The target was a Fis family transcriptional regulator from Burkholderiaceae: MTDTRTFATSMSSKRRGAGASRPRKHLTKTMLLPMDEACAREQSLSFHLALVACRNGHGNTHLFNELIRTAYVAWFLQQDGYGSEPAVTFKTAEHAVEAALELAHHSGEWVLAEDTICVFERLLALHDRQLATAPMHKVIDAQRRLRQFLAGTANSPVPDTDRADVS

The starting design was an 82-residue minibinder: MSREERRERRERMLEELARAKEVMKRLKPLLRKVLDRRLRQVDEDGGGDEEAKRRLRRIFDRMPEQVYASMLEKIREKYAAA

Folding the sequences together gives this model.
């Protein structure tokens, strides 16, 4: 029992278990290749349907959260070299969702600002390309970073594009 | 609450439920256009993979359900709080 402290920690350490956490050929293949085209089409359909509902005044908290979470995953993938949209594109999407949620809270109306629809279309198109080209392990990592952001205290994973006078 | 007041609240709730259904009738064709484009892409890319198309249709079916359920939840909350 006394040596289980070091032995158990060493035996369960990430260093020794790294290969064991990927024991199957499918997991390895998934991690090195982009996701299956069928899976990518399915996710793309979900995101684009959410935008159609939101732009037509029939969004809800779930759909707007889906849009902004997709934008954040796209941001994380871009940080890894998948895409080149300006940071302001992501900030505009973030502000549009924030505004929609605030308006819905006060009025019950769900409005996606008309001038931001093209921003979401660009981000969803970016994400479609990311799903087609990024190795699956990069997508998994971006989704993990999203979960870490949501569990943390930061207001946004996207840096302010204007200045650092917000505090 | 009086019987007439309960009847009036129920009538308003039923009107909002009918309106929610009408919204879904207008929204579904717009969502269908997105689905149809993706089904055409499957036909163009792979010659009509029927399983892939069936999975896309299943995803499409879930979106109207989510929107409708959200509308119903808001209606229930509104009339429960009164």
């Amino acid at each position: 029992m006394t040596d289980t402290r070091t032995f158990a920690t060493s035996m369960s350490s990430k260093r020794r278990g790294a290969g064991a956490s990927r024991p199957r050929k499918h997991l390895t293949k998934t991690m090195l290749l982009p996701m299956d085209e069928a899976c990518a089409r399915e996710q793309s359909l979900s995101f684009h349907l959410a935008l159609v509902a939101c732009r037509n005044g029939h969004g809800n908290t779930h759909l707007f959260n889906e849009l902004i979470r997709t934008a954040y995953v796209a941001w994380f993938l871009q940080q890894d070299g998948y895409g080149s949209e300006p940071a302001v594109t992501f900030k505009t999407a973030e502000h549009a969702v924030e505004a929609a949620l605030e308006l819905a809270h006060h009025s019950g109306e769900w409005v996606l600002a008309e001038d931001t629809i093209c921003v979401f279309e660009r981000l969803l198109a970016l994400h479609d390309r990311q799903l087609a080209t990024a190795p699956m392990h990069k997508v998994i990592d971006a989704q993990r970073r999203l979960r870490q952001f949501l569990a943390g205290t930061a207001n946004s994973p996207v840096p302010d594009t204007d200045r650092a006078d917000v505090s | 609450m009086s019987r007439e007041e309960r009847r009036e609240r129920r009538e308003r709730m039923l009107e909002e439920l009918a309106r929610a259904k009408e919204v879904m009738k207008r929204l579904k064709p717009l969502l269908r256009k997105v689905l149809d484009r993706r089904l055409r892409q499957v036909d163009e890319d792979g010659g009509g993979d029927e399983e892939a198309k069936r999975r896309l249709r299943r995803i499409f079916d879930r979106m109207p359900e989510q929107v409708y359920a959200s509308m119903l939840e808001k209606i229930r909350e509104k009339y429960a709080a009164a």

All structures here were modeled, and every effect on binding is a prediction rather than a measurement.

The site was mostly helical, with the target's Leu45, Leu49 and Val52 forming a hydrophobic middle. Its charged Arg41 and Glu42 lay at one end, and a loop carrying His58 and Asn60 lay at the other. The binder laid two helices along this surface. Each mutant was made from the best design so far, the working design, and compared with it.

The first mutant changed Leu56 to Asn in the binder's second helix, where leucine rested against the target's Arg41, Glu42 and Leu45. The calculation strongly disfavored it. No reliable bound arrangement emerged, perhaps because a short, polar amide could not cover Leu45 as leucine had.

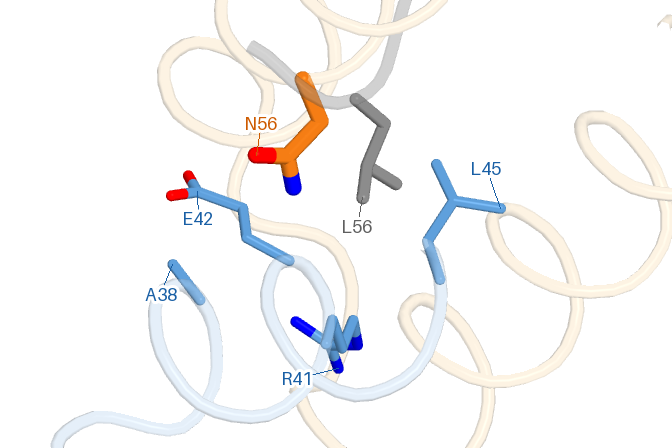
Leu56 to Asn, overlaid on the earlier pose, with the old side chain in gray, the new one in orange, and target Ala38, Arg41, Glu42 and Leu45 in blue. Only one of the repeated predictions is pictured each time, with dashes for its possible hydrogen bonds; a bond that most other predictions lack is treated as absent in the text.

Leu56 to Tyr put an aromatic ring in the same spot. This was a large predicted loss. Tyrosine reached the same target residues, but the binder's Val42 lost contact with target Arg41. Together, the two mutants suggested that leucine's size and its nonpolar character both mattered.

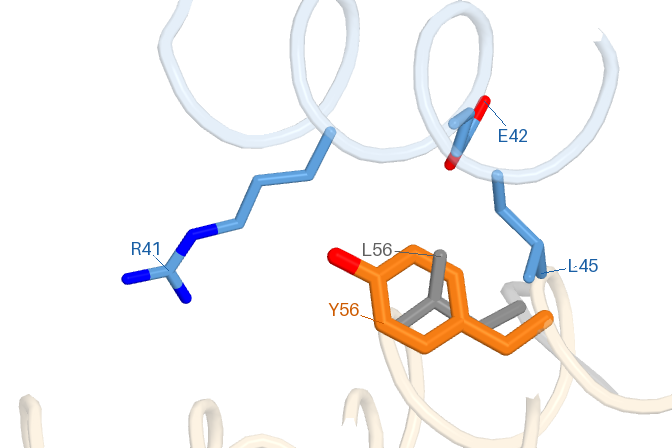
Leu56 to Tyr beside target Arg41, Glu42 and Leu45.

One turn along the helix, Phe60 to Leu replaced a ring that lay against the target's Leu49. Predicted affinity was lower. Leucine only grazed Leu49, and the binder's Met63 lost touch with target Ala50, so the smaller side chain probably left this hydrophobic patch underfilled.

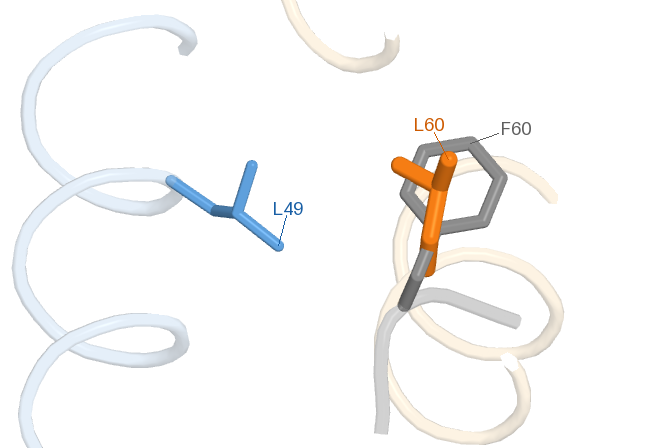
Phe60 to Leu next to target Leu49.

In the first helix, Arg38 to His exchanged a residue that leaned on the target's Ser44 and His48 and hydrogen-bonded to both. The mutant scored above the starting sequence and became the working design. Histidine gave up the hydrogen bond to His48 but kept the other contacts, and it also met target Leu45 and bonded to its backbone. The binder's Val34 now reached His48 too. A compact ring may have fitted this version of the interface more closely.

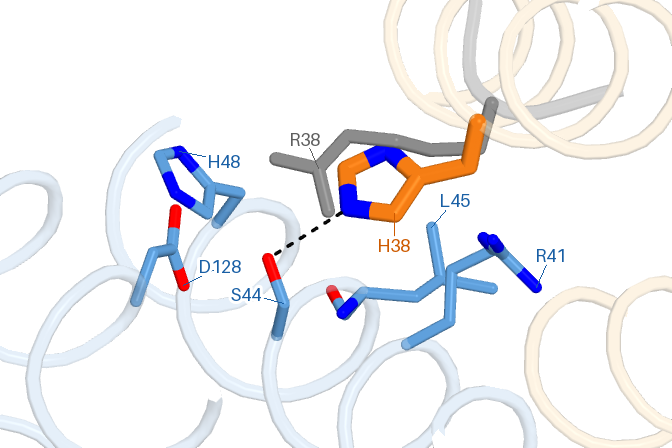
Arg38 to His among target Arg41, Ser44, Leu45 and His48.

Leu30 to Trp enlarged a first-helix residue that touched the target's Asn56. The result was a predicted loss. Tryptophan found no partner beyond Asn56, so its bulk seemed to add little, though the contacts did not explain the decline.

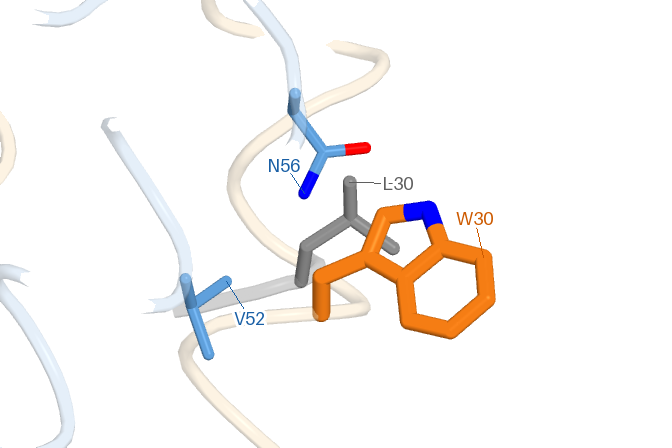
Leu30 to Trp near target Val52 and Asn56.

Leu31 to Gln, Val34 to Ile and Leu35 to Phe came together in the first helix. Leu31 had covered the target's Leu49 and Val52, Val34 had met its His48 and Leu49, and Leu35 had brushed its Leu45. This mutant scored far below the working design. It could not be placed on the target with confidence. A polar glutamine facing the hydrophobic middle was a plausible cause, but the two bulkier replacements could also have contributed.

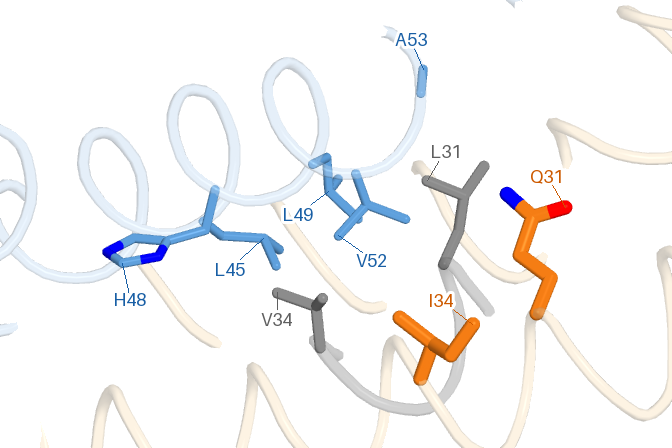
Val34 to Ile and Leu31 to Gln, overlaid on the earlier pose near target Leu45, His48, Leu49 and Val52.

Another mutant combined Asp36 to Arg in the first helix with Ile59 to Val and Gln66 to Glu in the second. Asp36 had no lasting target contact, Ile59 sat against target Glu42 and Leu45, and Gln66 skimmed target His62. The calculation favored the combination, and all three replacements were carried forward. Val59 added target Ser46 to isoleucine's partners, Glu66 settled against His62, and the binder's Ser70 gained a hydrogen bond to target Asn60. Arg36 made no steady contact. The second helix may have seated better, but no single replacement could be credited.

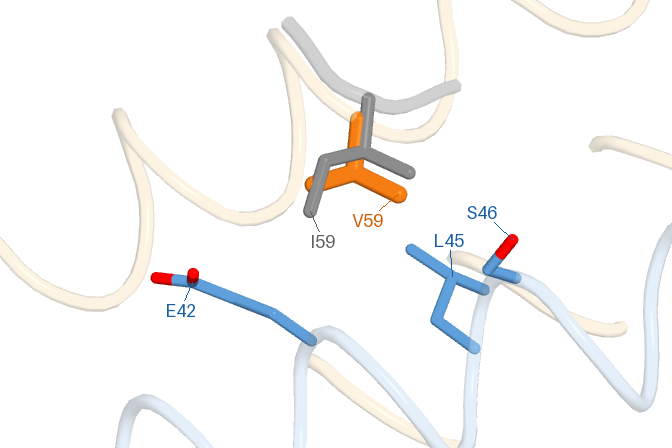
Ile59 to Val beside target Glu42, Leu45 and Ser46.

Pro64 to Ala altered a second-helix position with no consistent target contact. Predicted affinity was higher, and the replacement joined the working design. Alanine did not engage the target either, and the binder's Val34 lost its contact with target His48, so the contacts did not explain the gain. Proline lacks the backbone NH used in helical hydrogen bonding, and alanine may have steadied the helix.

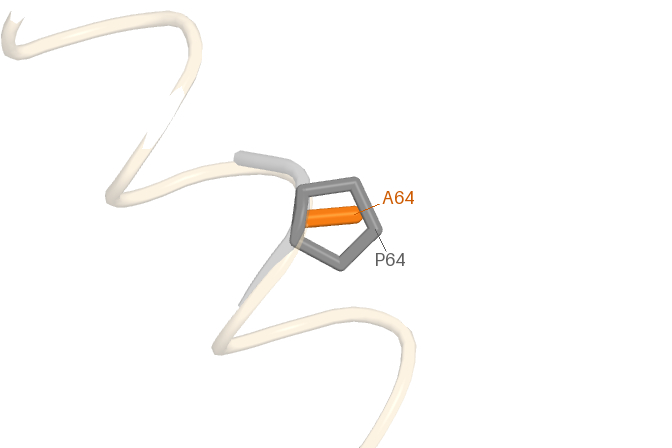
Pro64 to Ala, with no target residue close enough to draw.

His38 to Arg restored the original residue where histidine had been engaging the target's Ser44 and Leu45. Predicted affinity hardly moved, and histidine stayed. Arginine hydrogen-bonded to target Ser44 and His48, while the binder's Leu27 and Phe60 lost their respective contacts with target Asn56 and Leu49. Histidine's earlier advantage apparently depended on the surrounding sequence.

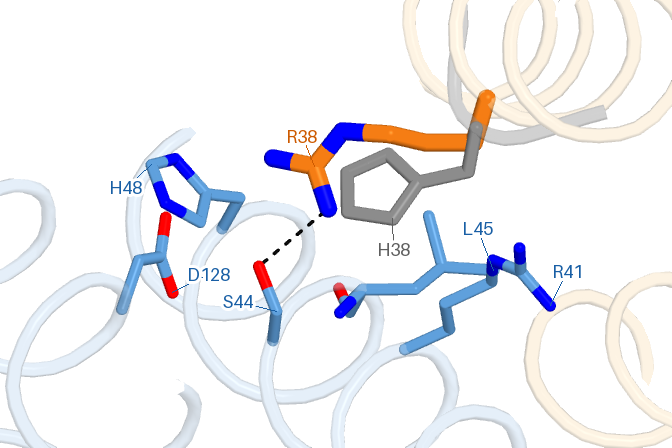
His38 to Arg among target Arg41, Ser44, Leu45 and His48.

Next came Leu35 to Gln, Arg55 to Gln and Glu66 to Asp. Arg55, in the second helix, had formed a salt bridge with target Glu42. Leu35 lightly touched target Leu45, and Glu66 by now only skirted target Asn60, His62 and Leu63. The predicted loss was large. No dependable complex was modeled. Removing the salt bridge may have mattered, as may aspartate's weaker tendency to form helices, but the effects could not be separated.

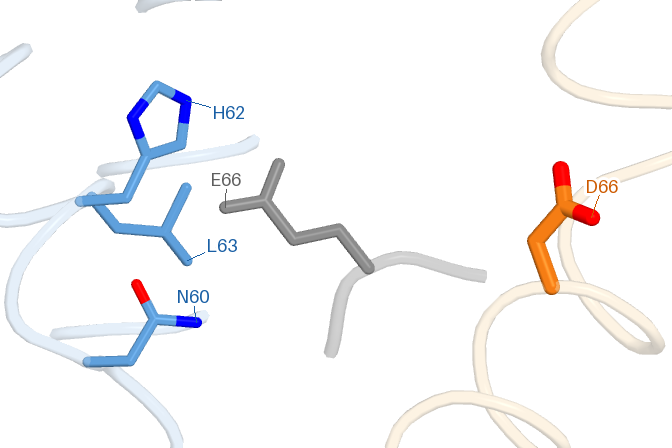
Glu66 to Asp, overlaid on the earlier pose near target Asn60, His62 and Leu63.

Leu27 to Tyr changed a first-helix residue nestled against the target's Asn56 and His58. It was heavily disfavored by the calculation. Tyrosine kept those partners, reached target Val52 and Ala53, and hydrogen-bonded to the Ala53 backbone, but the binder's Val23 came away from His58. Despite its added contacts, the larger ring may have disturbed the fit against the loop.

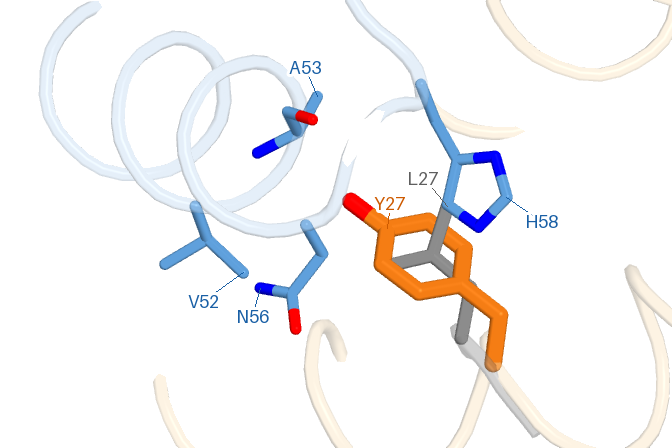
Leu27 to Tyr with target Val52, Ala53, Asn56 and His58.

Leu30 to Met, Asp45 to His and Glu66 to Gln all lay around the rim. Leu30 had been grazing target Val52 and Asn56, and Glu66 the patch around target His62. Asp45, in the first helix, formed a salt bridge with target Arg41 but also sat near the like-charged target Glu37. The mutant scored about level with the working design and was not kept. Met30 lay against Asn56, while His45 and Gln66 made only glancing contacts. Elsewhere, binder Val34 regained target His48, but binder Leu27 and Ser70 lost packing against target Asn56 and Asn60. Small gains and losses may have canceled.

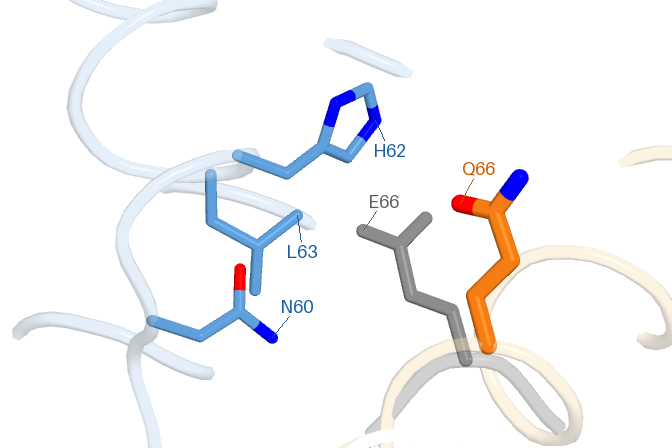
Glu66 to Gln near target Asn60, His62 and Leu63.

His38 to Phe swapped the ring that hydrogen-bonded to target Ser44 and the Leu45 backbone for a nonpolar one. The calculation showed no clear preference, so histidine remained. Phenylalanine lay against target Arg41, Ser44, Leu45 and His48, suggesting that packing could stand in for hydrogen bonds here.

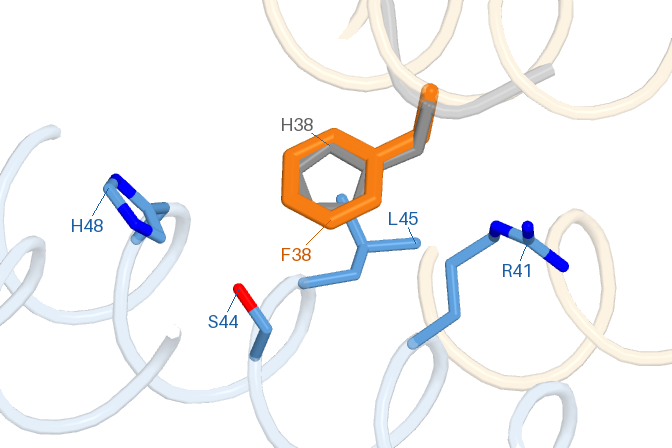
His38 to Phe among target Arg41, Ser44, Leu45 and His48.

Leu35 to Ile was then combined with Val59 to Arg and Met63 to Arg. Leu35 had only just reached target Leu45, whereas Val59 fitted against the target's Glu42, Leu45 and Ser46, and Met63 against its Leu49, Ala50 and Leu63. Predicted affinity was much lower. Yet Ile35 met Leu45 more fully, both arginines hydrogen-bonded to Ser46, and Arg59 and Arg63 formed salt bridges with the target's Glu42 and Glu66, respectively. Those bonds may not have repaid the cost of stripping water from charged groups beside leucines, although no replacement was tested alone.

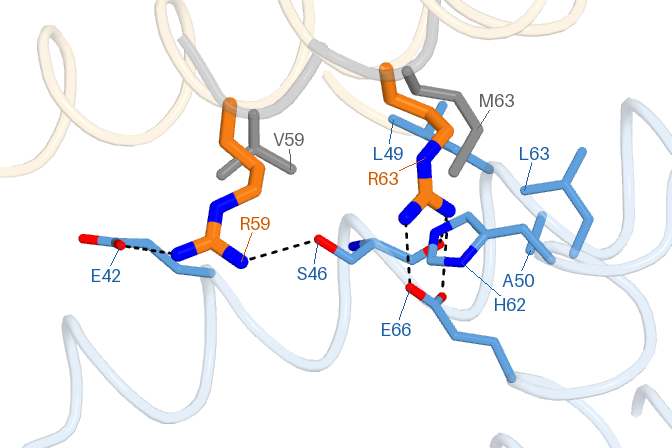
Met63 to Arg and Val59 to Arg with target Glu42, Ser46, Leu49, Leu63 and Glu66.

Ala52 to Gln lengthened a second-helix residue in faint contact with the target's Ala38. There was no clear predicted gain or loss, and alanine was retained. Glutamine rested on Ala38 and hydrogen-bonded to target Arg41, but at the edge of the site that bond may simply have replaced one with water.

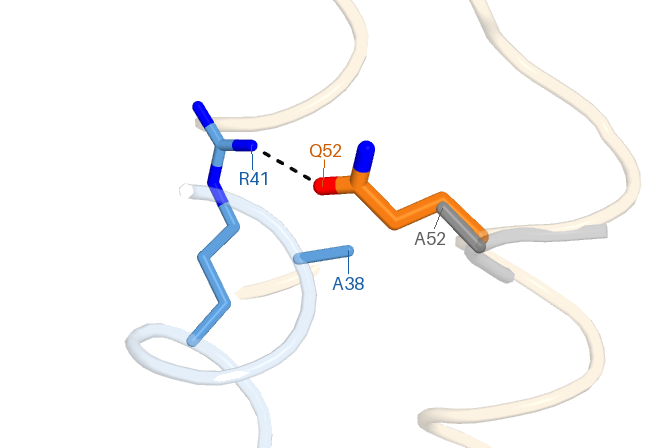
Ala52 to Gln beside target Ala38 and Arg41.

Glu66 to Pro replaced a residue that brushed the target's Asn60, His62 and Leu63. The mutant scored far below the working design. Proline made no lasting target contact, and the binder's Met63 parted from target Leu63. Distortion of the helix was a likely reason, consistent with the predicted gain from removing proline at position 64.

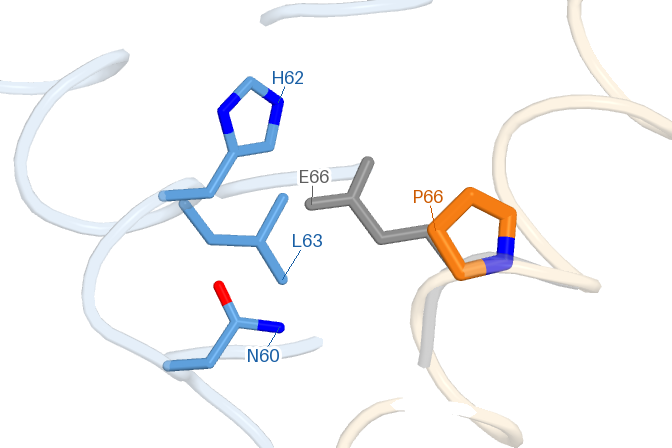
Glu66 to Pro near target Asn60, His62 and Leu63.

Asp45 to Ala removed the negative charge that paired with target Arg41 and lay close to target Glu37. Predicted affinity was essentially unchanged, and the working design kept aspartate. Alanine scarcely reached either residue, so losing an attraction may have been offset by relieving a repulsion.

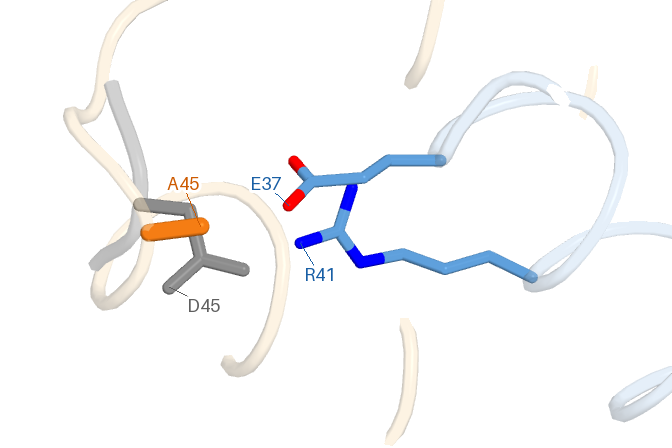
Asp45 to Ala with target Glu37 and Arg41.

Leu56 to Glu, Val59 to Phe and Met63 to Ile reshaped the face of the second helix, which had covered the target from Arg41 and Glu42 through Leu45 and Leu49 to Leu63. The calculation strongly disfavored this mutant. It yielded no trustworthy binding geometry. Glutamate near target Glu42, crowding by phenylalanine and isoleucine's shorter reach were all possible causes.

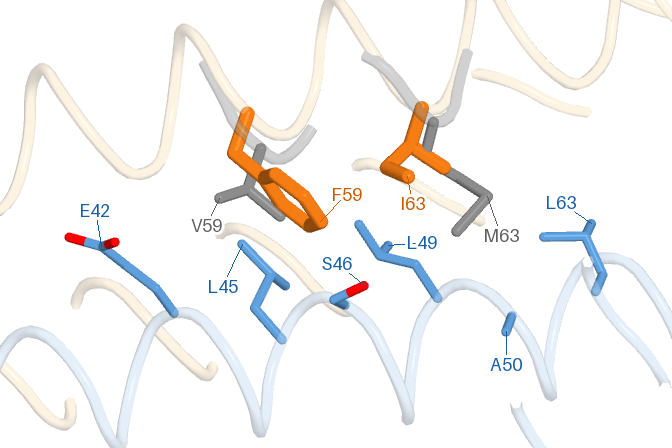
Val59 to Phe and Met63 to Ile, overlaid on the earlier pose near target Glu42, Leu45, Leu49 and Leu63.

The best design overall carried Asp36 to Arg, Arg38 to His, Ile59 to Val, Pro64 to Ala and Gln66 to Glu. It scored far above the start and had a confidently modeled interface. Its sequence was: MSREERRERRERMLEELARAKEVMKRLKPLLRKVLRRHLRQVDEDGGGDEEAKRRLRRVFDRMAEEVYASMLEKIREKYAAA

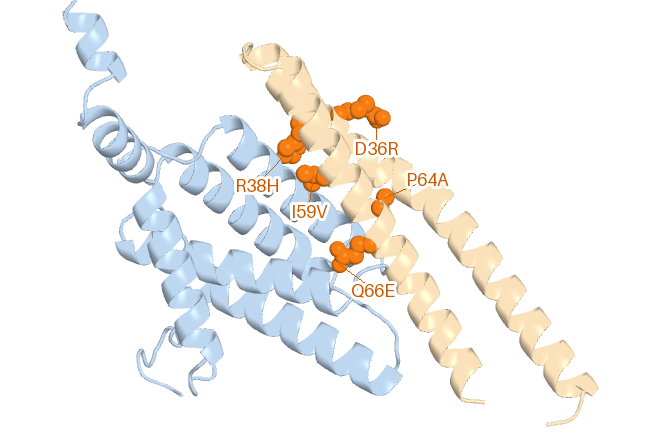
The whole final complex, with the target in pale blue, the binder in pale orange and the side chains that differ from the start as orange spheres.

The predictions favored a binder that covered the target's Leu45, Leu49 and Val52 with well-fitted nonpolar side chains: Leu31 and Val34 from the first helix, and Leu56, Val59, Phe60 and Met63 from the second. Single replacements supported a medium-sized aliphatic residue at 56 and a large aromatic one at 60. Toward the target's loop, leucine was preferred to the bulky rings tried at binder positions 27 and 30. In the best design, binder Val23, Leu27 and Met71 met target His58, Ser70 bonded to target Asn60, and Lys74 reached target Gly59 and Trp110.

Other positions allowed more freedom. Histidine, arginine and phenylalanine fared alike at binder position 38 in the final background, and positions 45 and 52 tolerated the changes tried. The salt bridge from binder Arg55 to target Glu42 persisted, though its value was never isolated. The calculation disfavored proline in the second helix and mutants that put polar or charged side chains on the hydrophobic face, even when they made new hydrogen bonds or salt bridges.